# Mutating a minibinder against a predicted bacterial endonuclease

The starting design is a 73-residue minibinder. Its target is a predicted bacterial endonuclease, or one domain of it, distantly related to archaeal Holliday junction resolvase.

Target: MSNFELQEKAVKAATRFIERKGYELLEAGWTSPEGTRIDLVANDEDTLVFIDVTATEYGEGGFEGGKVKRSDLEIAAASWLAGNSPDGEIQVRFDIIDMLVVSADRALLRHHINAFSCGVE

Starting design: QNKVIIEDYFISFFKPKGSIYDLLKKTDPKYYKIFKKYSKESKKEEKKLKKKPKRYYTLKSLKKRSKKLKKKK

The predicted pose of the binder on its target:
Amino acid sequence: MSNFELQEKAVKAATRFIERKGYELLEAGWTSPEGTRIDLVANDEDTLVFIDVTATEYGEGGFEGGKVKRSDLEIAAASWLAGNSPDGEIQVRFDIIDMLVVSADRALLRHHINAFSCGVE
Amino acid sequence: QNKVIIEDYFISFFKPKGSIYDLLKKTDPKYYKIFKKYSKESKKEEKKLKKKPKRYYTLKSLKKRSKKLKKKK
């Protein structure tokens, strides 16, 4: 399976996963004007969530921890919002969904909620 | 509420019906053992990250951050 095919399969699986958690999917596979890909955009109640989905085959190591540089994803998210502004005040967060593929139909999934800290105490 | 959380699951790509932890232990003890290892590591990492408060962004803070990042170019 190509990396391209694995990534697309992973994004579809991540979509089903977040929908089962009660998220509302807003976007899948959006590329910003700067060329950065956002894999998923979703609502978790009043929180807008930008999700980086990573998948690797088990046997080469552990979870990757995301593939998009934080600053690139932050810029891309702001670009998405410029074209898709919600009404009123909302919170925004960034998640990583990282998969280790163990067979054709099975994976270990790590959902790292709020992977980027907005600020420091 | 606005905390870092790390959750681990074993899923099917075609029918992700949430966690199947009990099924894993009985049907595939090899993958059950691997899953337990990563879950333990995730809990340790989550505990370490939770030592500091983590905030979500607001629309305003994200826009400000983006402008600052673009200005560096």

The binder's strand pairs with the target's strand around A107 to I113, and the following loop rests F13 against a target helix. The binder's first helix covers target F63 and L108. A second loop brings Y56 and Y57 to the target strand around V92, and the second helix lies along target E74 to L81.

Nothing here is measured in a lab: all structures and outcomes are computed. Each step mutates the template, the best binder so far.

## Step 1: S12V, F35A, L59R

What follows from mutating the strand and both helices together?

Prediction: The design ranks worse. V12 trades hydrogen bonds with target D105 and R106 for packing on L109, and A35 only grazes target L108. R59 gains hydrogen bonds around target S85 but stops packing on L81 and P86. The pose shifts, and no single mutation can be blamed.

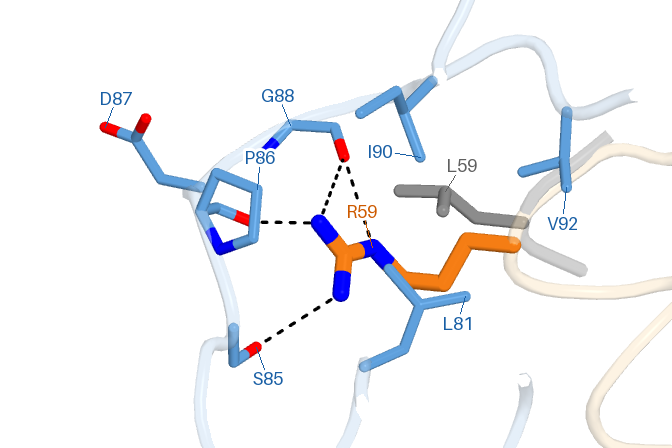
L59R near target L81, S85, P86 and I90, with the old side chain gray, the new one orange and target residues blue. These views use one predicted model apiece and draw its polar contacts as dashes; the text goes by what most predictions agree on, which may be fewer bonds.

## Step 2: Y57K

Can lysine replace this second-loop tyrosine?

Prediction: The modelled interface deteriorates sharply, leaving no reliable pose. Y57 hydrogen-bonds to target R70 and E74, packs on V92 and F94, and pairs its backbone with V92. A flexible, charged lysine probably cannot replace a ring that offers both broad packing and a hydroxyl.

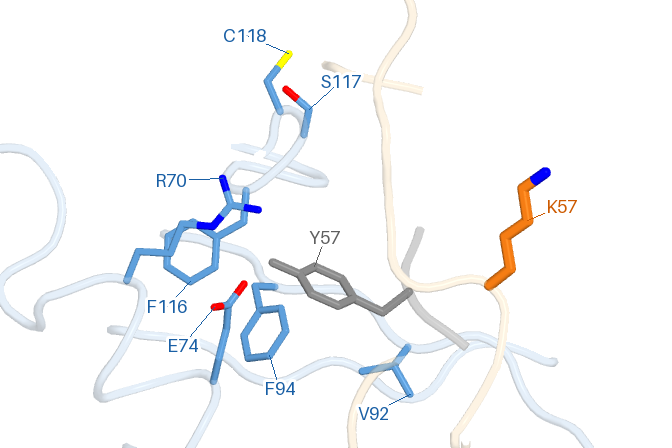
Y57K among target R70, E74, V92 and F94.

## Step 3: T58I

What does isoleucine do one position along the loop?

Prediction: The variant is predicted to bind worse. T58 only brushes target I90 and V92, and I58 likewise skims E89 and I90. The pose shifts and binder I5 loses target I113, which the local contacts do not explain.

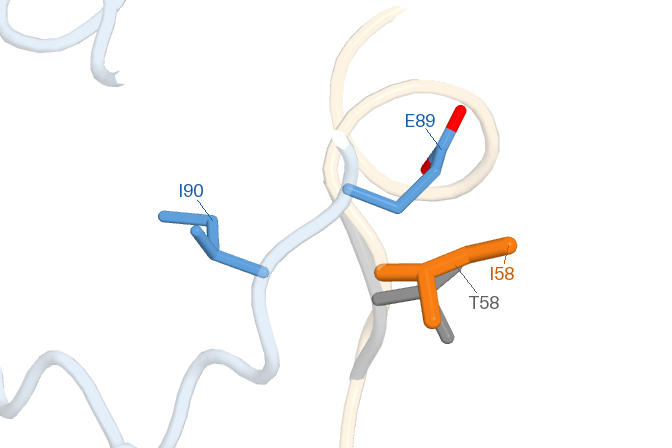
T58I beside target E89 and I90.

## Step 4: K3F, D8T, Y57V

How do mutations in the N-terminal tail, strand and second loop combine?

Prediction: They rank far worse, with no dependable placement. K3 hardly meets the target, but D8 has a salt bridge with target R110 that threonine cannot make. Valine lacks Y57's ring and hydroxyl, a plausible cause that this combination cannot isolate.

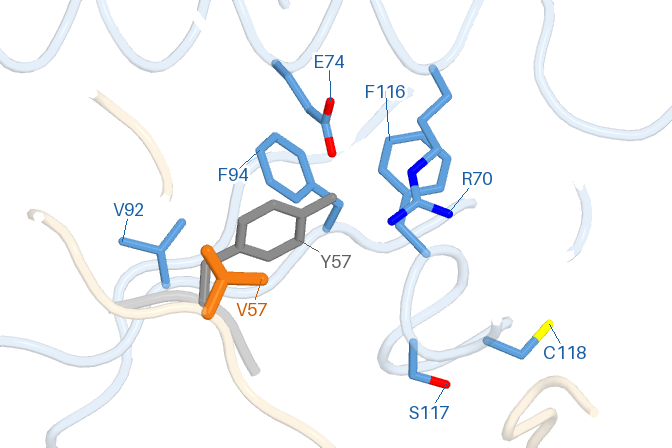
Y57V among target R70, E74, V92 and F94.

## Step 5: L62Y

How does tyrosine fare in the second helix?

Prediction: Modelled binding is much worse, and the pose becomes uncertain. L62 fits against target E74, A77, A78 and F94. This largely nonpolar spot probably lacks room for a longer, rigid ring with a polar tip.

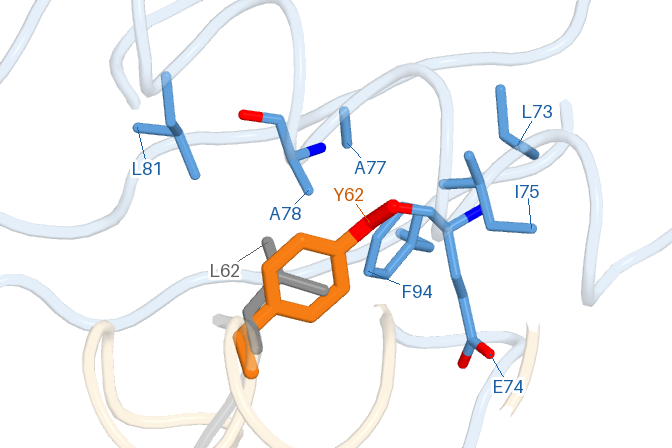
L62Y facing target E74, A77, A78 and F94.

## Step 6: Y38L, Y57W, K70Y

What happens when both helices and the second loop change?

Prediction: The design ranks far worse and cannot be placed confidently. Leucine offers less surface than Y38, which covers target G62, F63, L100 and L108. Tryptophan is bulkier than Y57 and lacks its hydroxyl, while Y70 cannot keep the salt bridge to target E34. Any of these could contribute.

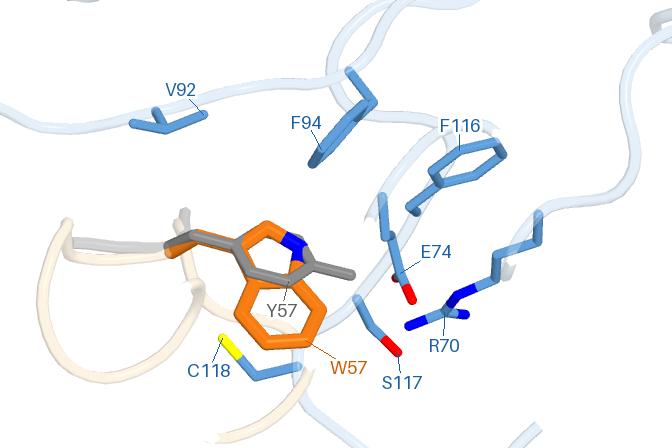
Y57W among target R70, E74, V92 and F94.

## Step 7: E7Y, G18Q, Y38W

What comes of larger residues in the strand, first loop and first helix?

Prediction: The modelled interface deteriorates greatly, without a trustworthy pose. E7Y removes the charge that pairs with target K21, and G18Q restricts a backbone near target R20. Tryptophan may fit Y38's site poorly, but its effect is not separated.

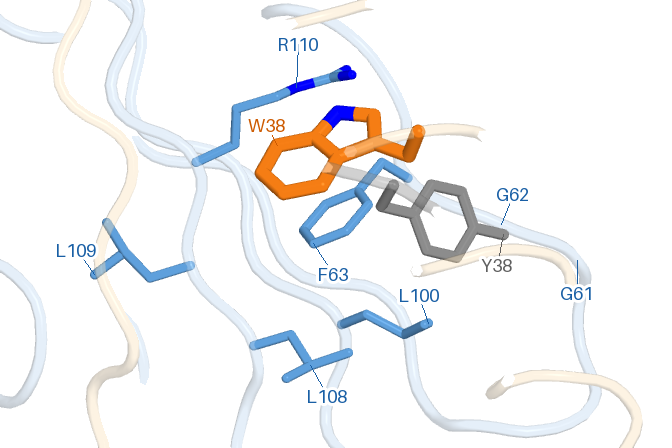
Y38W near target G62, F63, L100 and L108.

## Step 8: P16G

What does swapping proline for glycine do in the first loop?

Prediction: The modelled interface improves, and this design becomes the template. P16 packs on target R16, whereas G16 makes no lasting contact. The pose shifts, with binder K3 replacing I5 opposite target I113. Glycine's flexibility may let the loop settle more comfortably, though the contacts alone do not explain the gain.

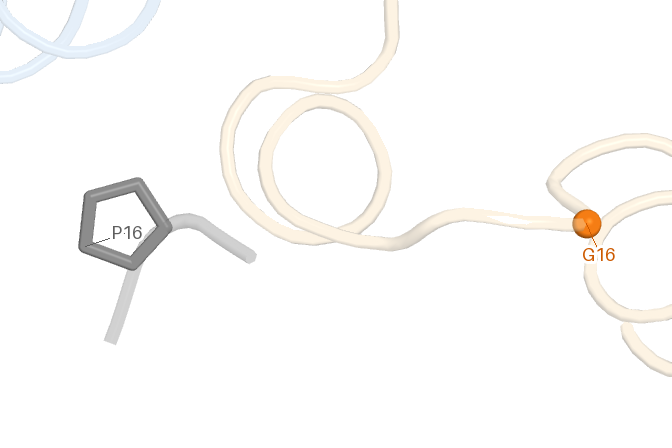
P16G, with the old binder laid onto the new pose and no target residue close enough to draw.

## Step 9: I34F, Y38L, R55F

How do these hydrophobic replacements fare in the first helix and second loop?

Prediction: The variant is predicted to bind far worse, with no convincing pose. In the template, I34 packs on target Y58, R55 on C118, and Y38 on the patch around F63. Every variant replacing Y38 so far fares badly, but each carries other mutations too.

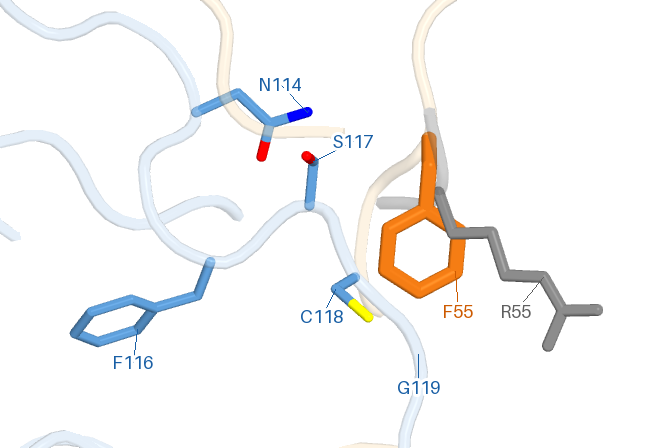
R55F near target F116, S117 and C118.

## Step 10: N2I, I6H, K70V

What results from mutating the tail, strand and second helix?

Prediction: The design ranks much worse, and its placement is unreliable. Isoleucine cannot make N2's side-chain hydrogen bond to the target's N114 backbone. Histidine is more polar than I6, which packs on target F63 and R110, and V70 cannot form a salt bridge with target E34. Their shares are unknown.

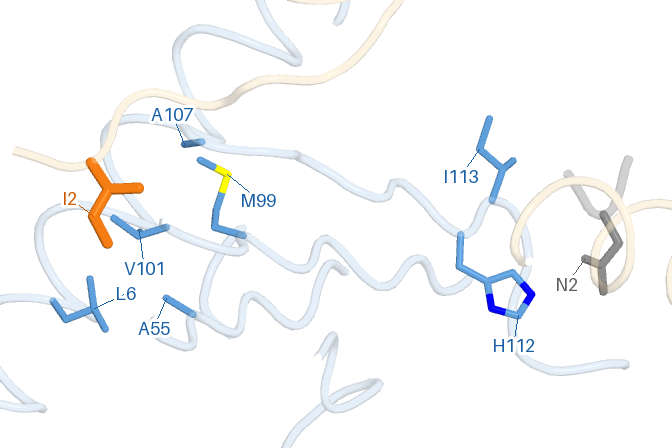
N2I near target M99, V101, H112 and I113, with the variant laid onto the earlier design's pose.

## Step 11: D8N, F14G, K54H

What happens with one mutation in the strand and one in each loop?

Prediction: The design ranks better and becomes the template, keeping P16G. Position 8 goes from grazing target A107 and L108 to grazing F63, L109 and R110. F14 and K54 have no persistent contacts in the previous template, while G14 brushes target K9, A104 and D105, and H54 packs on target S117.

The pose shifts, restoring binder I5 to target I113 and binder I6 to H112. The strand may sit better this way, but credit belongs to the set.

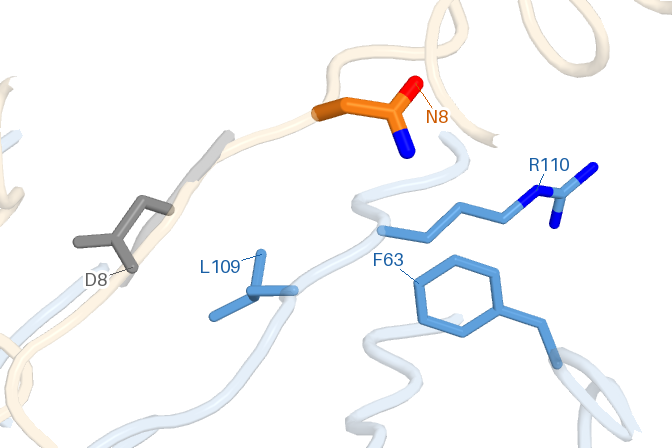
D8N near target F63, L109 and R110, with the old binder laid onto the new pose.

## Step 12: I11P

What does proline do within the strand?

Prediction: The modelled interface deteriorates severely. I11 packs on target M99, A107 and L109 and pairs its backbone with A107, whereas P11 packs only on D105. Proline has no backbone NH to donate, which probably disrupts the pairing and shifts the pose.

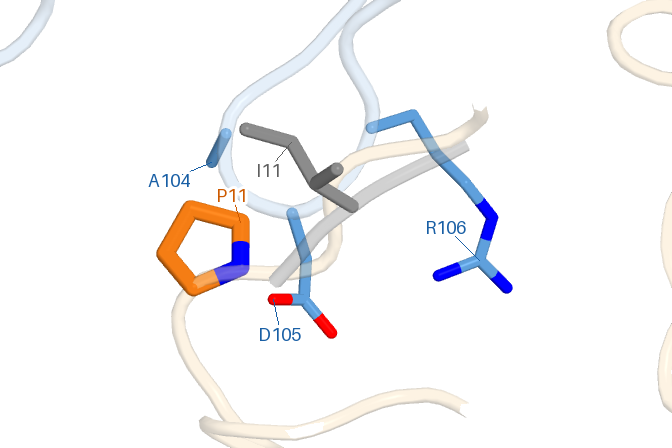
I11P near target A104, D105 and R106, with the old binder laid onto the new pose.

## Step 13: I6L, S19K, Y21I

How does a strand isomer swap combine with two first-loop mutations?

Prediction: Binding is predicted to be far worse. L6 keeps target R110 but exchanges H112 for F63 as the pose shifts. K19 loses serine's hydrogen bond to target R20, perhaps through charge repulsion, and I21 loses tyrosine's packing on target R106. The causes remain entangled.

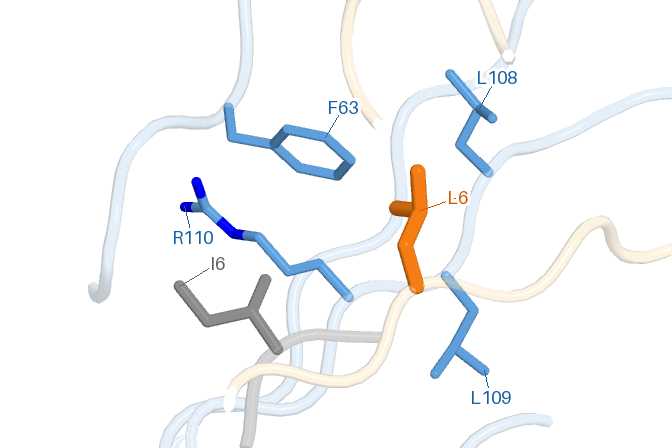
I6L near target F63 and R110, with the old binder laid onto the new pose.

## Step 14: F35M, L49V, Y56F

What do conservative swaps do in the first helix and second loop?

Prediction: They rank far worse. M35 still packs on target L108, and V49 gives up only a glancing touch on H112. Y56 meets target T47, Q91, R93 and N114, but F56 keeps only Q91. The hydroxyl may suit this polar patch, although it is not tested alone.

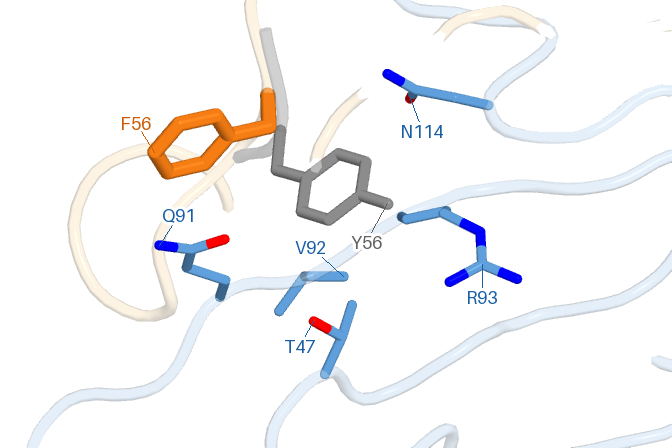
Y56F among target T47, Q91, R93 and N114.

## Step 15: E7R

What does reversing a charge on the strand do?

Prediction: The ranking is essentially unchanged, so the template stays. R7 loses the salt bridge to target K21 but keeps its backbone bond to H111, and binder Y9 gains a hydrogen bond to K21. The salt bridge appears dispensable, or is compensated.

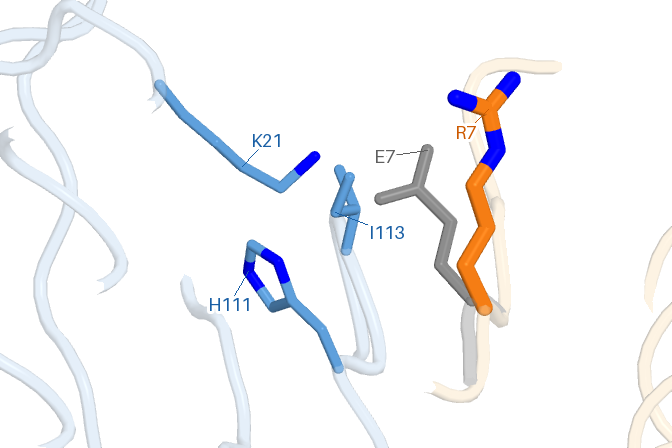
E7R beside target K21, H111 and I113.

## Step 16: I6Y

How does tyrosine fare at this strand position?

Prediction: The variant is predicted to bind much worse. I6 packs on target R110 and H112, while Y6 retains only R110. Binder I5 also stops packing on target I113. Isoleucine's compact, β-branched shape may seat the strand best, consistent with the histidine and leucine combinations.

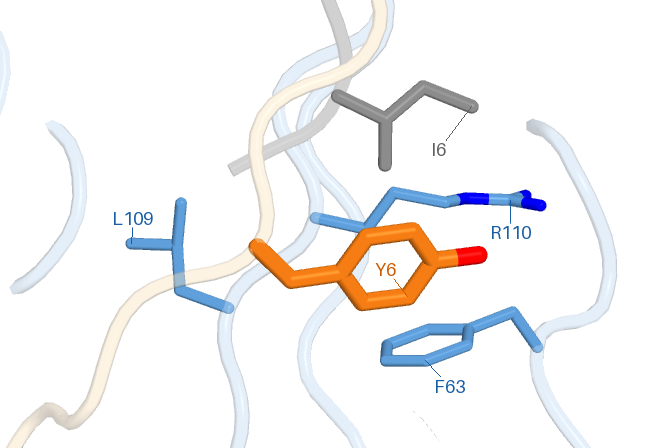
I6Y near target F63, L109 and R110, with the old binder laid onto the new pose.

## Step 17: F10Q, I11F, F13K

What follows from changing three hydrophobic residues where strand meets loop?

Prediction: The modelled interface deteriorates markedly. Q10 hydrogen-bonds to target D105 but loses packing on V102, A107 and L108. F13 fills a pocket lined by target L6, A10, A13, M99 and V101, whereas K13 holds no stable contact. F11 takes over part of that pocket, suggesting it favors a hydrophobic ring, but the strand's pairing slips.

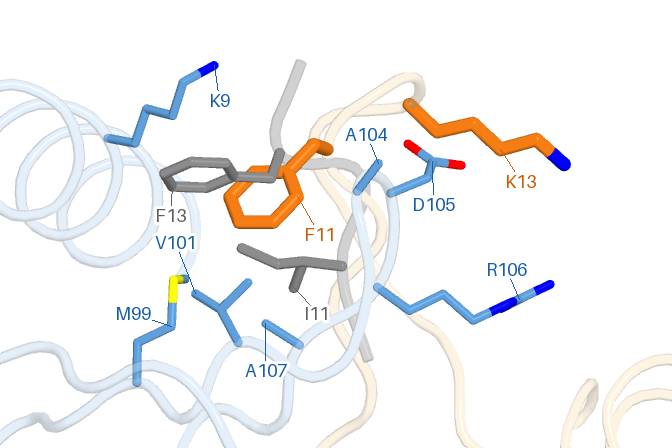
I11F and F13K near target K9, M99, V101 and A107, with the old binder laid onto the new pose.

## Step 18: N8D, G14M, H54K

What happens when positions 8 and 54 revert and loop position 14 becomes methionine?

Prediction: The design ranks far worse. D8 only skims target R106 to L108, M14 makes no sustained contact, and K54 packs on target S117 just as histidine does. Binder I6, I11 and F13 lose some packing. N8 or G14 may help seat the strand and loop, but neither is isolated.

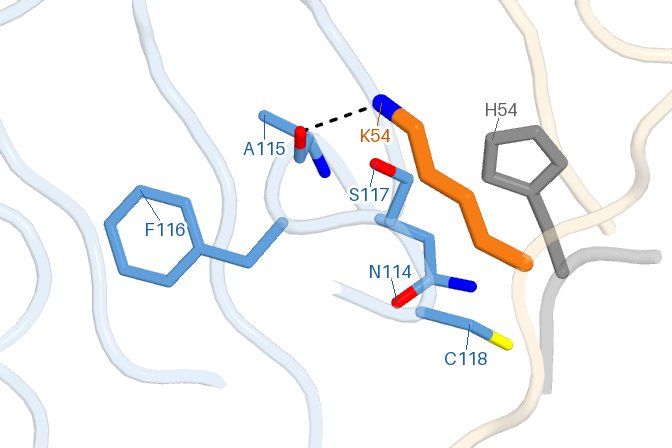
H54K near target N114, F116 and S117.

## The resulting design

The best design comes from step 11 and carries D8N, F14G, P16G and K54H. It ranks far better than the start, with a confidently predicted interface.

Final design: QNKVIIENYFISFGKGKGSIYDLLKKTDPKYYKIFKKYSKESKKEEKKLKKKPHRYYTLKSLKKRSKKLKKKK

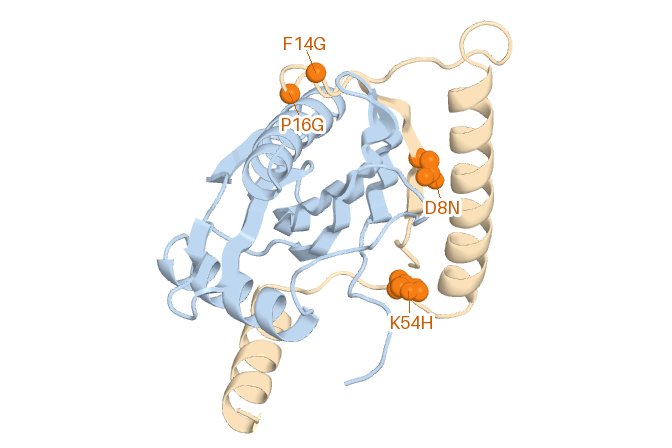
The whole final complex, target pale blue and binder pale orange, with side chains that differ from the start as orange spheres.

## What this target wants

The predictions favor a binder strand paired with target A107 to I113, with compact isoleucine at binder position 6 and hydrophobic, backbone-bonding I11. Position 7 tolerates either glutamate or arginine. On the other side, they favor tyrosine at 57, packing and hydrogen-bonding near target E74, and leucine at 62 against target A77 and A78.

Combined mutations suggest, less firmly, keeping F10 and F13 on the target's hydrophobic surfaces, Y38 over target F63, and Y56 at the polar patch near target Q91. Glycine is favored at binder position 16, and N8, G14 and H54 as a set.

The predictions argue against proline at 11, tyrosine at 6 or 62, lysine at 57 and isoleucine at 58. Both gains leave the main hydrophobic anchors in place and change residues with little direct contact.